# Fitting a nanobody to a SLAP domain-containing protein

The target is a SLAP domain-containing protein from Paraliobacillus ryukyuensis, possibly just one domain of it.

Target sequence: MQQLQFEDAWKRTISDQDRKLIYQVFNDTVIDTSSTIKVSNVRHDTNHKEEELMISIIHNFSESNFTLSNCYIEYLENKTVIATHQLHFPTLTIPAHTSMPWTFIFPKESFEQQPSWELGELRIGEGAK

Starting nanobody: QVQLQESGGGLVQAGGSLRLSCAASGSIFSIDRMGWYRQAPGKQRELLASIFSDGDTNYADSVKDRFTISRDNAKNTVYLQINSLKPEDTAVYYCNSDVSVTDNVVRGYWGQGTQVTVSS

Computed backbone of the complex, before any changes:
Amino acid sequence: MQQLQFEDAWKRTISDQDRKLIYQVFNDTVIDTSSTIKVSNVRHDTNHKEEELMISIIHNFSESNFTLSNCYIEYLENKTVIATHQLHFPTLTIPAHTSMPWTFIFPKESFEQQPSWELGELRIGEGAK
Amino acid sequence: QVQLQESGGGLVQAGGSLRLSCAASGSIFSIDRMGWYRQAPGKQRELLASIFSDGDTNYADSVKDRFTISRDNAKNTVYLQINSLKPEDTAVYYCNSDVSVTDNVVRGYWGQGTQVTVSS
Repeated sequence: MQQLQFEDAWKRTISDQDRKLIYQVFNDTVIDTSSTIKVSNVRHDTNHKEEELMISIIHNFSESNFTLSNCYIEYLENKTVIATHQLHFPTLTIPAHTSMPWTFIFPKESFEQQPSWELGELRIGEGAK
Repeated sequence: QVQLQESGGGLVQAGGSLRLSCAASGSIFSIDRMGWYRQAPGKQRELLASIFSDGDTNYADSVKDRFTISRDNAKNTVYLQINSLKPEDTAVYYCNSDVSVTDNVVRGYWGQGTQVTVSS
């Protein structure tokens, strides 16, 4: 049984609107045992530093805990990689069979071309990119 | 732990209406959201409507003019009124809930489903 887990900081700061979107995306997610880690896009925002915030859910469908270190996140549109960002959060562990909301922050310089923000997908890969 | 039981499905002629019910039992004070999905054979499950603990509701665009979600707090029951039914609405209708099981953890619970069949 997949469960949804919030980090403590998220619980204190998340808006009601975002919480409801997260529930919808979580409930709409089909468990895929052929993929151990999947990322669902919830919504996008831009901060005052022109950084792109991807409010997301990281799904661990596997039997093992997953630590968000030594990996990268890609943002794609129409199967084309638009931005890539290296991730290193050694204290963030996503338990087995657990989905966890997470905001990925893409620096302005990580974009190789201008995004349209339509039909965007997120993908985690292991290792350096 | 929450258990969900749907009822109210059946055979109905096109243009007709049904009221589906979902009764919740168990740890009901921790329910954050209840909602309805449907799944036709060979199709992906689709969200139809949600009702949240604060009373807010949300609907899929495809059904918002015909379907209404409501709650009876005294009976711990959520309803889906489905009007102007079309053969395309034929599916198994599922109730589901999102329940806070700890301070930080939410689990989804699903009912067994109730069949709705719309004849032309």

The site lies near the target's N terminus. It includes a short strand from Gln3 to Gln5, the loop residues Met1 and Phe6, and helical surface bearing Asp8, Lys11, Lys20, Tyr23, Gln24 and Asn27. The nanobody meets it mainly through its binding loops, CDR1, CDR2 and CDR3. Numbering is sequential along each chain and follows no antibody scheme.

All structures and outcomes here are computed, not measured in the laboratory. Each variant is made from the working design, the best one so far.

## 1. Positions 104 and 105

What happens if we swap asparagine 104 to glutamine and valine 105 to glutamine in CDR3? The pair is predicted to weaken binding greatly. Gln104 keeps the backbone hydrogen bond with the target's Phe6 but loses the bond to Asp8. Gln105 gains a hydrogen bond to the target's Gln5 but no longer rests against Gln3. That lost packing may matter, though the swaps cannot be judged separately.

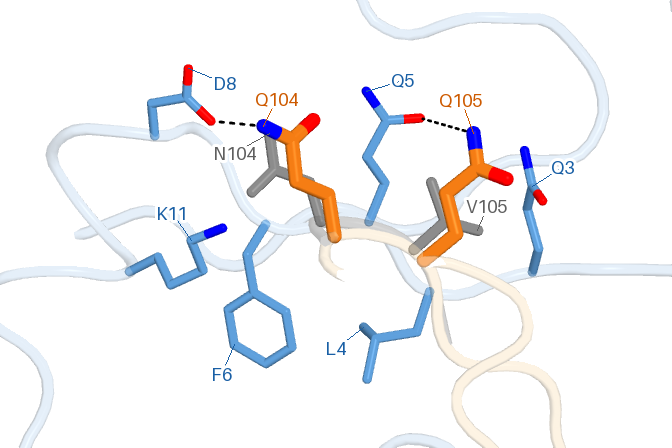
Asparagine 104 and valine 105 to glutamine, with old side chains gray, new ones orange, and target residues including Gln3, Gln5 and Asp8 blue. In every panel, a dashed line is a polar contact in that particular model; only those that persist from model to model count as bonds in the text.

## 2. Positions 103 and 104

How does CDR3 take aspartate 103 to glutamine with asparagine 104 to phenylalanine? This is a far poorer predicted binder, with no reliable pose. The first swap removes the charge behind a salt bridge to the target's Lys11, and the second adds a bulky ring. Either could be responsible.

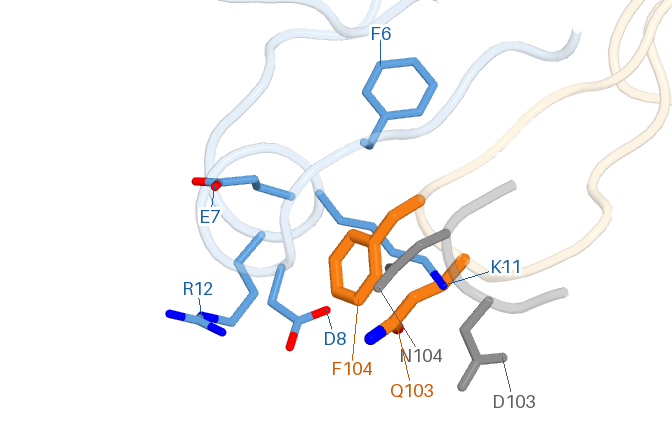
Aspartate 103 to glutamine and asparagine 104 to phenylalanine, overlaid on the earlier pose near target Phe6, Asp8 and Lys11.

## 3. Positions 106 and 109

What about valine 106 to phenylalanine and tyrosine 109 to isoleucine, further along CDR3? Predicted binding weakens sharply, and the nanobody's placement becomes uncertain. Val106 pairs its backbone with the target's Leu4 and nestles against Leu4 and Tyr23, whereas Tyr109 only grazes Met1. Crowding at 106 is therefore a plausible, unproven cause.

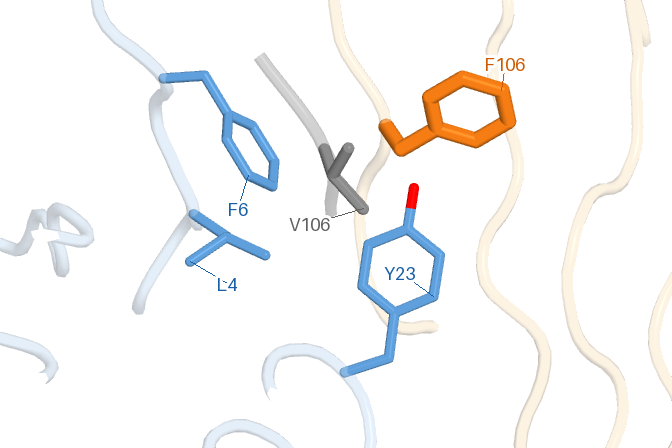
Valine 106 to phenylalanine, overlaid on the earlier pose near target Leu4, Phe6 and Tyr23.

## 4. Position 52

In CDR2, what does phenylalanine 52 to aspartate do? It is predicted to weaken binding severely, leaving no dependable pose. Phe52 lies against the target's Lys20. An acid might seem a natural partner, but lysine also has a long hydrocarbon stem, which a ring probably covers much better.

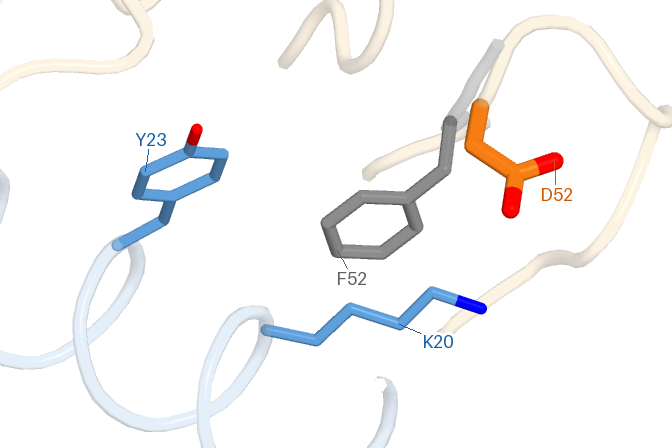
Phenylalanine 52 to aspartate, overlaid on the earlier pose near target Lys20 and Tyr23.

## 5. Positions 54 and 104

How do aspartate 54 to glutamine in CDR2 and asparagine 104 to tryptophan in CDR3 fare? They make a much poorer predicted binder that cannot be placed with confidence. Neutralizing Asp54 should ease repulsion from the target's Asp16, but it forfeits a salt bridge to Lys20. Tryptophan may also be too large for position 104.

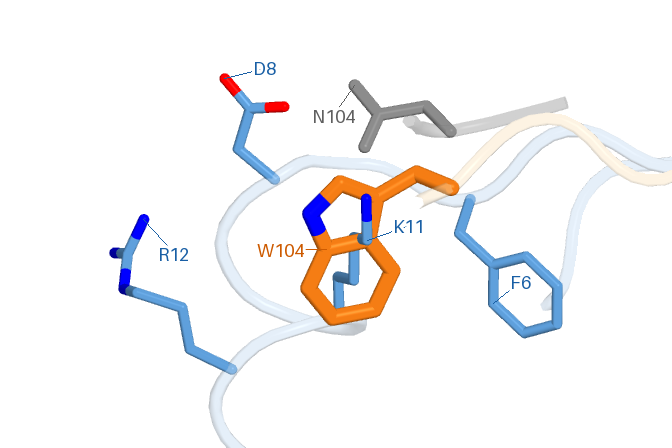
Asparagine 104 to tryptophan, overlaid on the earlier pose near target Phe6, Asp8 and Lys11.

## 6. Position 98

What follows from swapping aspartate 98 to isoleucine in CDR3? It is predicted to strengthen binding, and this variant replaces the starting nanobody as the working design. Asp98 touches the target's Tyr23 and hydrogen-bonds to Asn27, while Ile98 packs against both. A nonpolar side chain likely suits this spot because burying a charge is costly.

Elsewhere, the nanobody's framework Tyr37 gains a hydrogen bond to Asn27, and its Asn104 gains one to Lys11. Its Arg33 and Leu47 lose their packing against Tyr23 and Gln24, respectively.

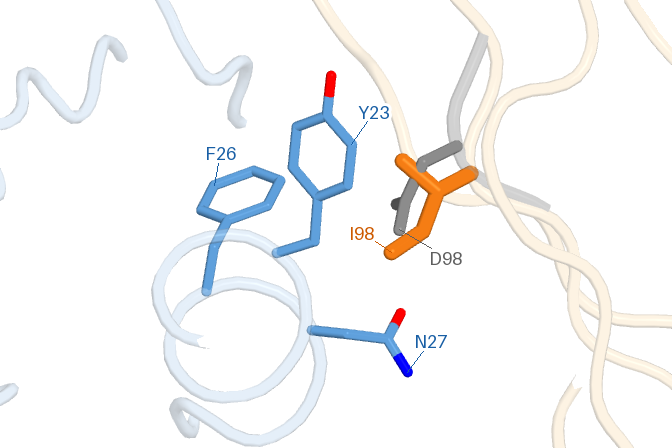
Aspartate 98 to isoleucine, with target Tyr23, Phe26 and Asn27.

## 7. Positions 32 and 33

How does CDR1 respond to aspartate 32 to glutamate and arginine 33 to methionine? The result is a better predicted binder, and both swaps join the working design. Glu32 stays against the target's Tyr23, trading a hydrogen bond there for a salt bridge to Arg19. Where Arg33 only brushes the target's Gln24 and Asn27, Met33 packs against both and against Tyr23. The nanobody's Ile98 also reaches Phe26. A snugger fit along the helix may explain the gain, though neither swap is tested alone.

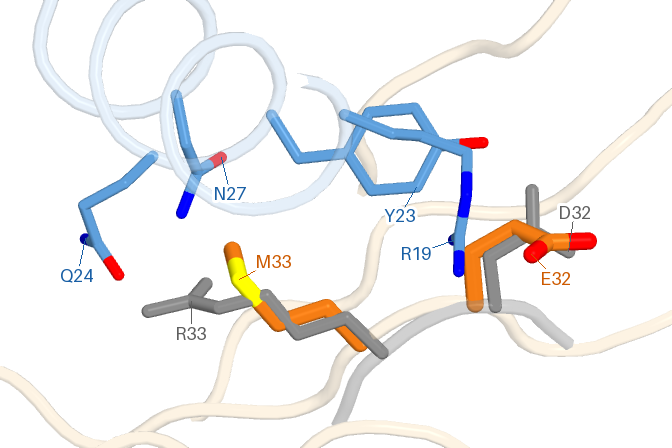
Aspartate 32 to glutamate and arginine 33 to methionine, with target Arg19, Tyr23, Gln24 and Asn27.

## 8. Positions 104 and 105

What if CDR3 takes asparagine 104 to glutamate and valine 105 to alanine? Binding is predicted to weaken. Glu104 forms a salt bridge with the target's Lys11, but loses the bonds to Phe6 and Asp8 and sits near Asp8's like charge. Ala105 hardly reaches the target strand. The nanobody also loses the links from Glu32 to Arg19, Val106 to Tyr23, and Asp103's backbone hydrogen bond to Lys11. Repulsion and looser packing probably outweigh the new bridge.

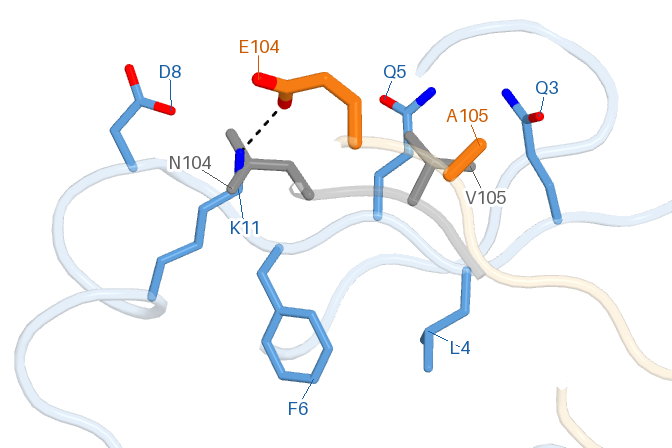
Asparagine 104 to glutamate and valine 105 to alanine, with target Gln3, Asp8 and Lys11.

## 9. Position 56

What is the effect of aspartate 56 to phenylalanine in CDR2? Predicted binding is about the same, so Asp56 stays. Its salt bridge with the target's Lys20 gives way to ring packing on that lysine, and the nanobody's Glu32 loses its bridge to Arg19. Packing may roughly compensate for the lost attraction.

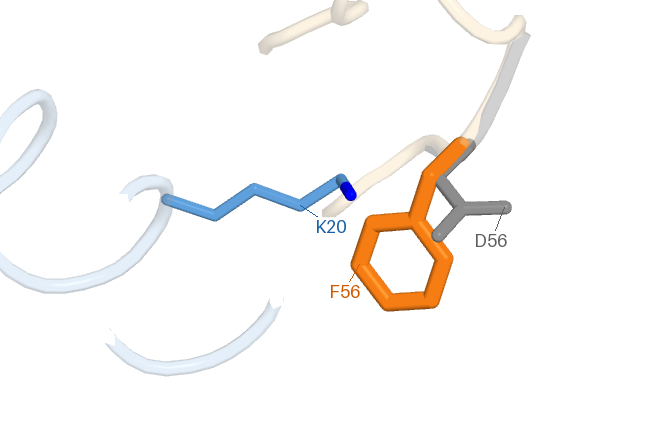
Aspartate 56 to phenylalanine, with target Lys20.

## 10. Positions 56 and 106

Where do aspartate 56 to glutamine in CDR2 and valine 106 to aspartate in CDR3 lead? They give a far poorer predicted binder. Gln56 replaces the salt bridge to the target's Lys20 with a hydrogen bond. Asp106 keeps the backbone pairing and adds a hydrogen bond to the target's Tyr23, but stops packing against Leu4. The pose shifts, and the nanobody's Ile98 leaves Phe26. A charge in valine's nonpolar niche is the likelier problem.

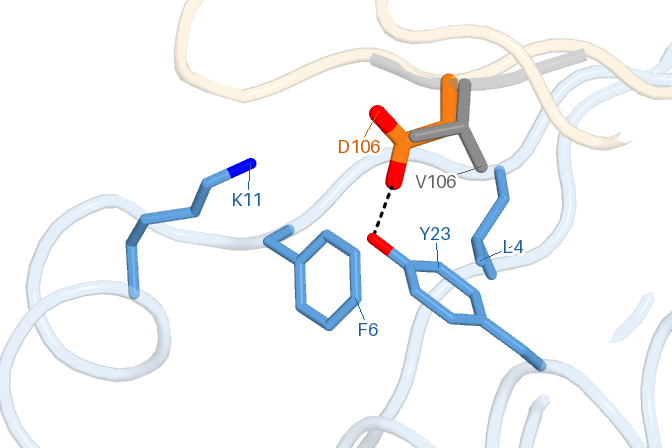
Valine 106 to aspartate, with target Leu4, Phe6, Lys11 and Tyr23.

## 11. Positions 50 and 104

What comes of serine 50 to glutamine in CDR2 with asparagine 104 to histidine in CDR3? Predicted binding hardly changes, and neither swap is kept. Gln50 preserves a hydrogen bond to the target's Gln24, as His104 does to Asp8, so both may be adequate substitutes. The backbone bond to the target's Phe6 and the bridge to Arg19 disappear without evident net cost.

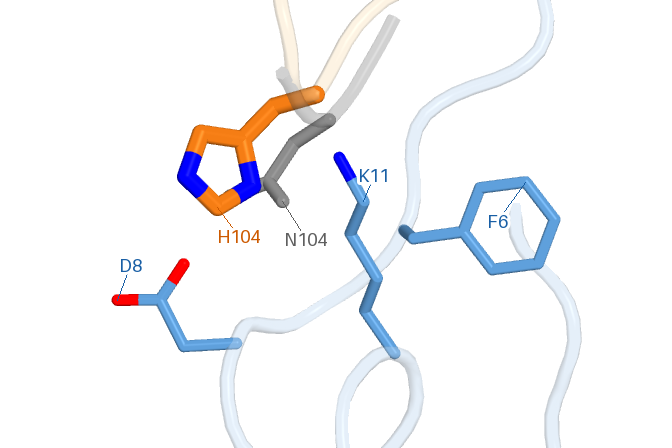
Asparagine 104 to histidine, with target Phe6, Asp8 and Lys11.

## 12. Position 105

How does valine 105 to threonine fare in CDR3? It yields a comparable predicted binder, and valine remains. Threonine still leans on the target's Gln3, though no longer on Gln5. Its similar size and branched shape probably preserve the fit.

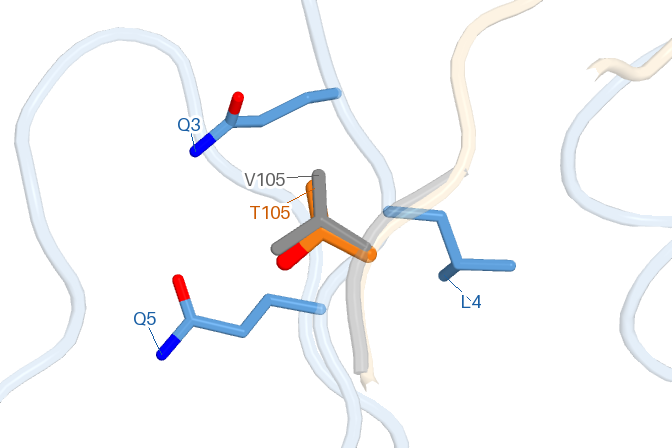
Valine 105 to threonine, with target Gln3, Leu4 and Gln5.

## 13. Position 32

What does glutamate 32 to valine do in CDR1? Predicted binding holds about level, so Glu32 stays. Valine cannot bridge to the target's Arg19 but still rests on Tyr23, and the nanobody's Leu47 regains contact with Gln24. This suggests that the salt bridge contributes little.

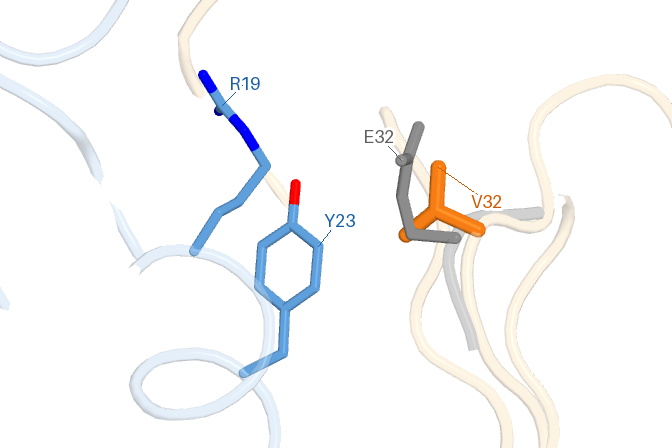
Glutamate 32 to valine, with target Arg19 and Tyr23.

## 14. Position 105

And valine 105 to tryptophan in CDR3? This swap is predicted to weaken binding greatly. Tryptophan still contacts the target's Gln3 and Gln5, but the nanobody's Val106 comes off Tyr23 and its Arg107 loses a hydrogen bond to Gln3. The large ring seems to displace its neighbors.

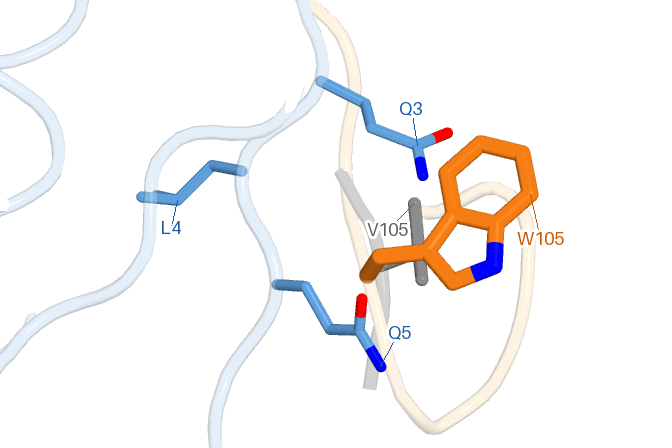
Valine 105 to tryptophan, with target Gln3, Leu4 and Gln5.

## 15. Positions 96 and 104

What happens with asparagine 96 to arginine and asparagine 104 to leucine, both in CDR3? Together they are predicted to strengthen binding, and both enter the working design. Arg96 retains the hydrogen bond to the target's Asn27. Leu104 keeps the backbone bond with the target's Phe6 and packs against Asp8 instead of hydrogen-bonding to it. The nanobody's Glu32, Met33 and Tyr37 lose their links to Arg19, Tyr23 and Asp28, respectively. These contacts do not readily explain the gain, and neither swap can take sole credit.

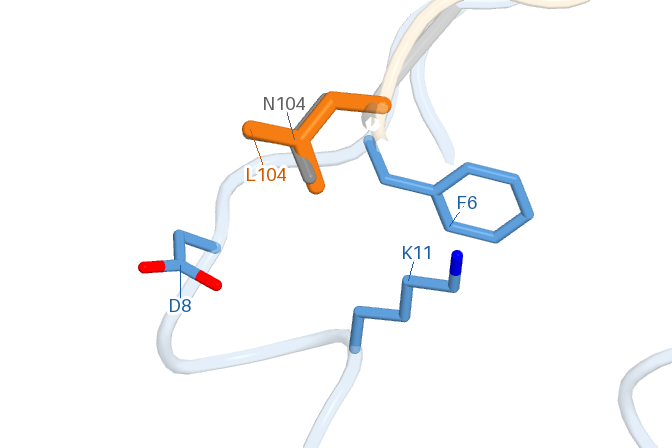
Asparagine 104 to leucine, with target Phe6, Asp8 and Lys11.

## What the target wants from a binder

The best design overall carries Glu32, Met33, Arg96, Ile98 and Leu104. It is a far better predicted binder than the start, with a confidently modelled interface.

Final sequence: QVQLQESGGGLVQAGGSLRLSCAASGSIFSIEMMGWYRQAPGKQRELLASIFSDGDTNYADSVKDRFTISRDNAKNTVYLQINSLKPEDTAVYYCRSIVSVTDLVVRGYWGQGTQVTVSS

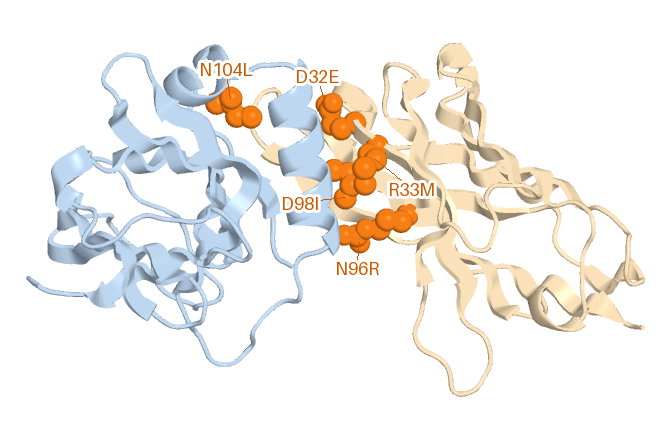
The final complex, with the target pale blue, the nanobody pale orange, and side chains that differ from the start as orange spheres.

Around the target's Tyr23 and Asn27, the predictions favor nonpolar packing, most clearly from the nanobody's Ile98 and possibly from Met33, alongside hydrogen bonds from Tyr37 and Arg96. Position 32 can cover Tyr23 with glutamate or valine. At the target's Lys20, they favor keeping the ring of Phe52 and avoiding aspartate there. Asp54 and Asp56 supply salt bridges, although 56 also accepts phenylalanine.

Along the target strand, the predictions favor compact, branched side chains: valine or threonine at nanobody position 105, and valine at 106 with its backbone paired to Leu4. The best design also keeps Asp103 beside the target's Lys11 and sets Leu104 against Asp8. Avoid tryptophan at 105. Judging only from paired swaps, also be wary of phenylalanine, tryptophan, glutamate or glutamine at 104, alanine or glutamine at 105, and a ring or an acid at 106.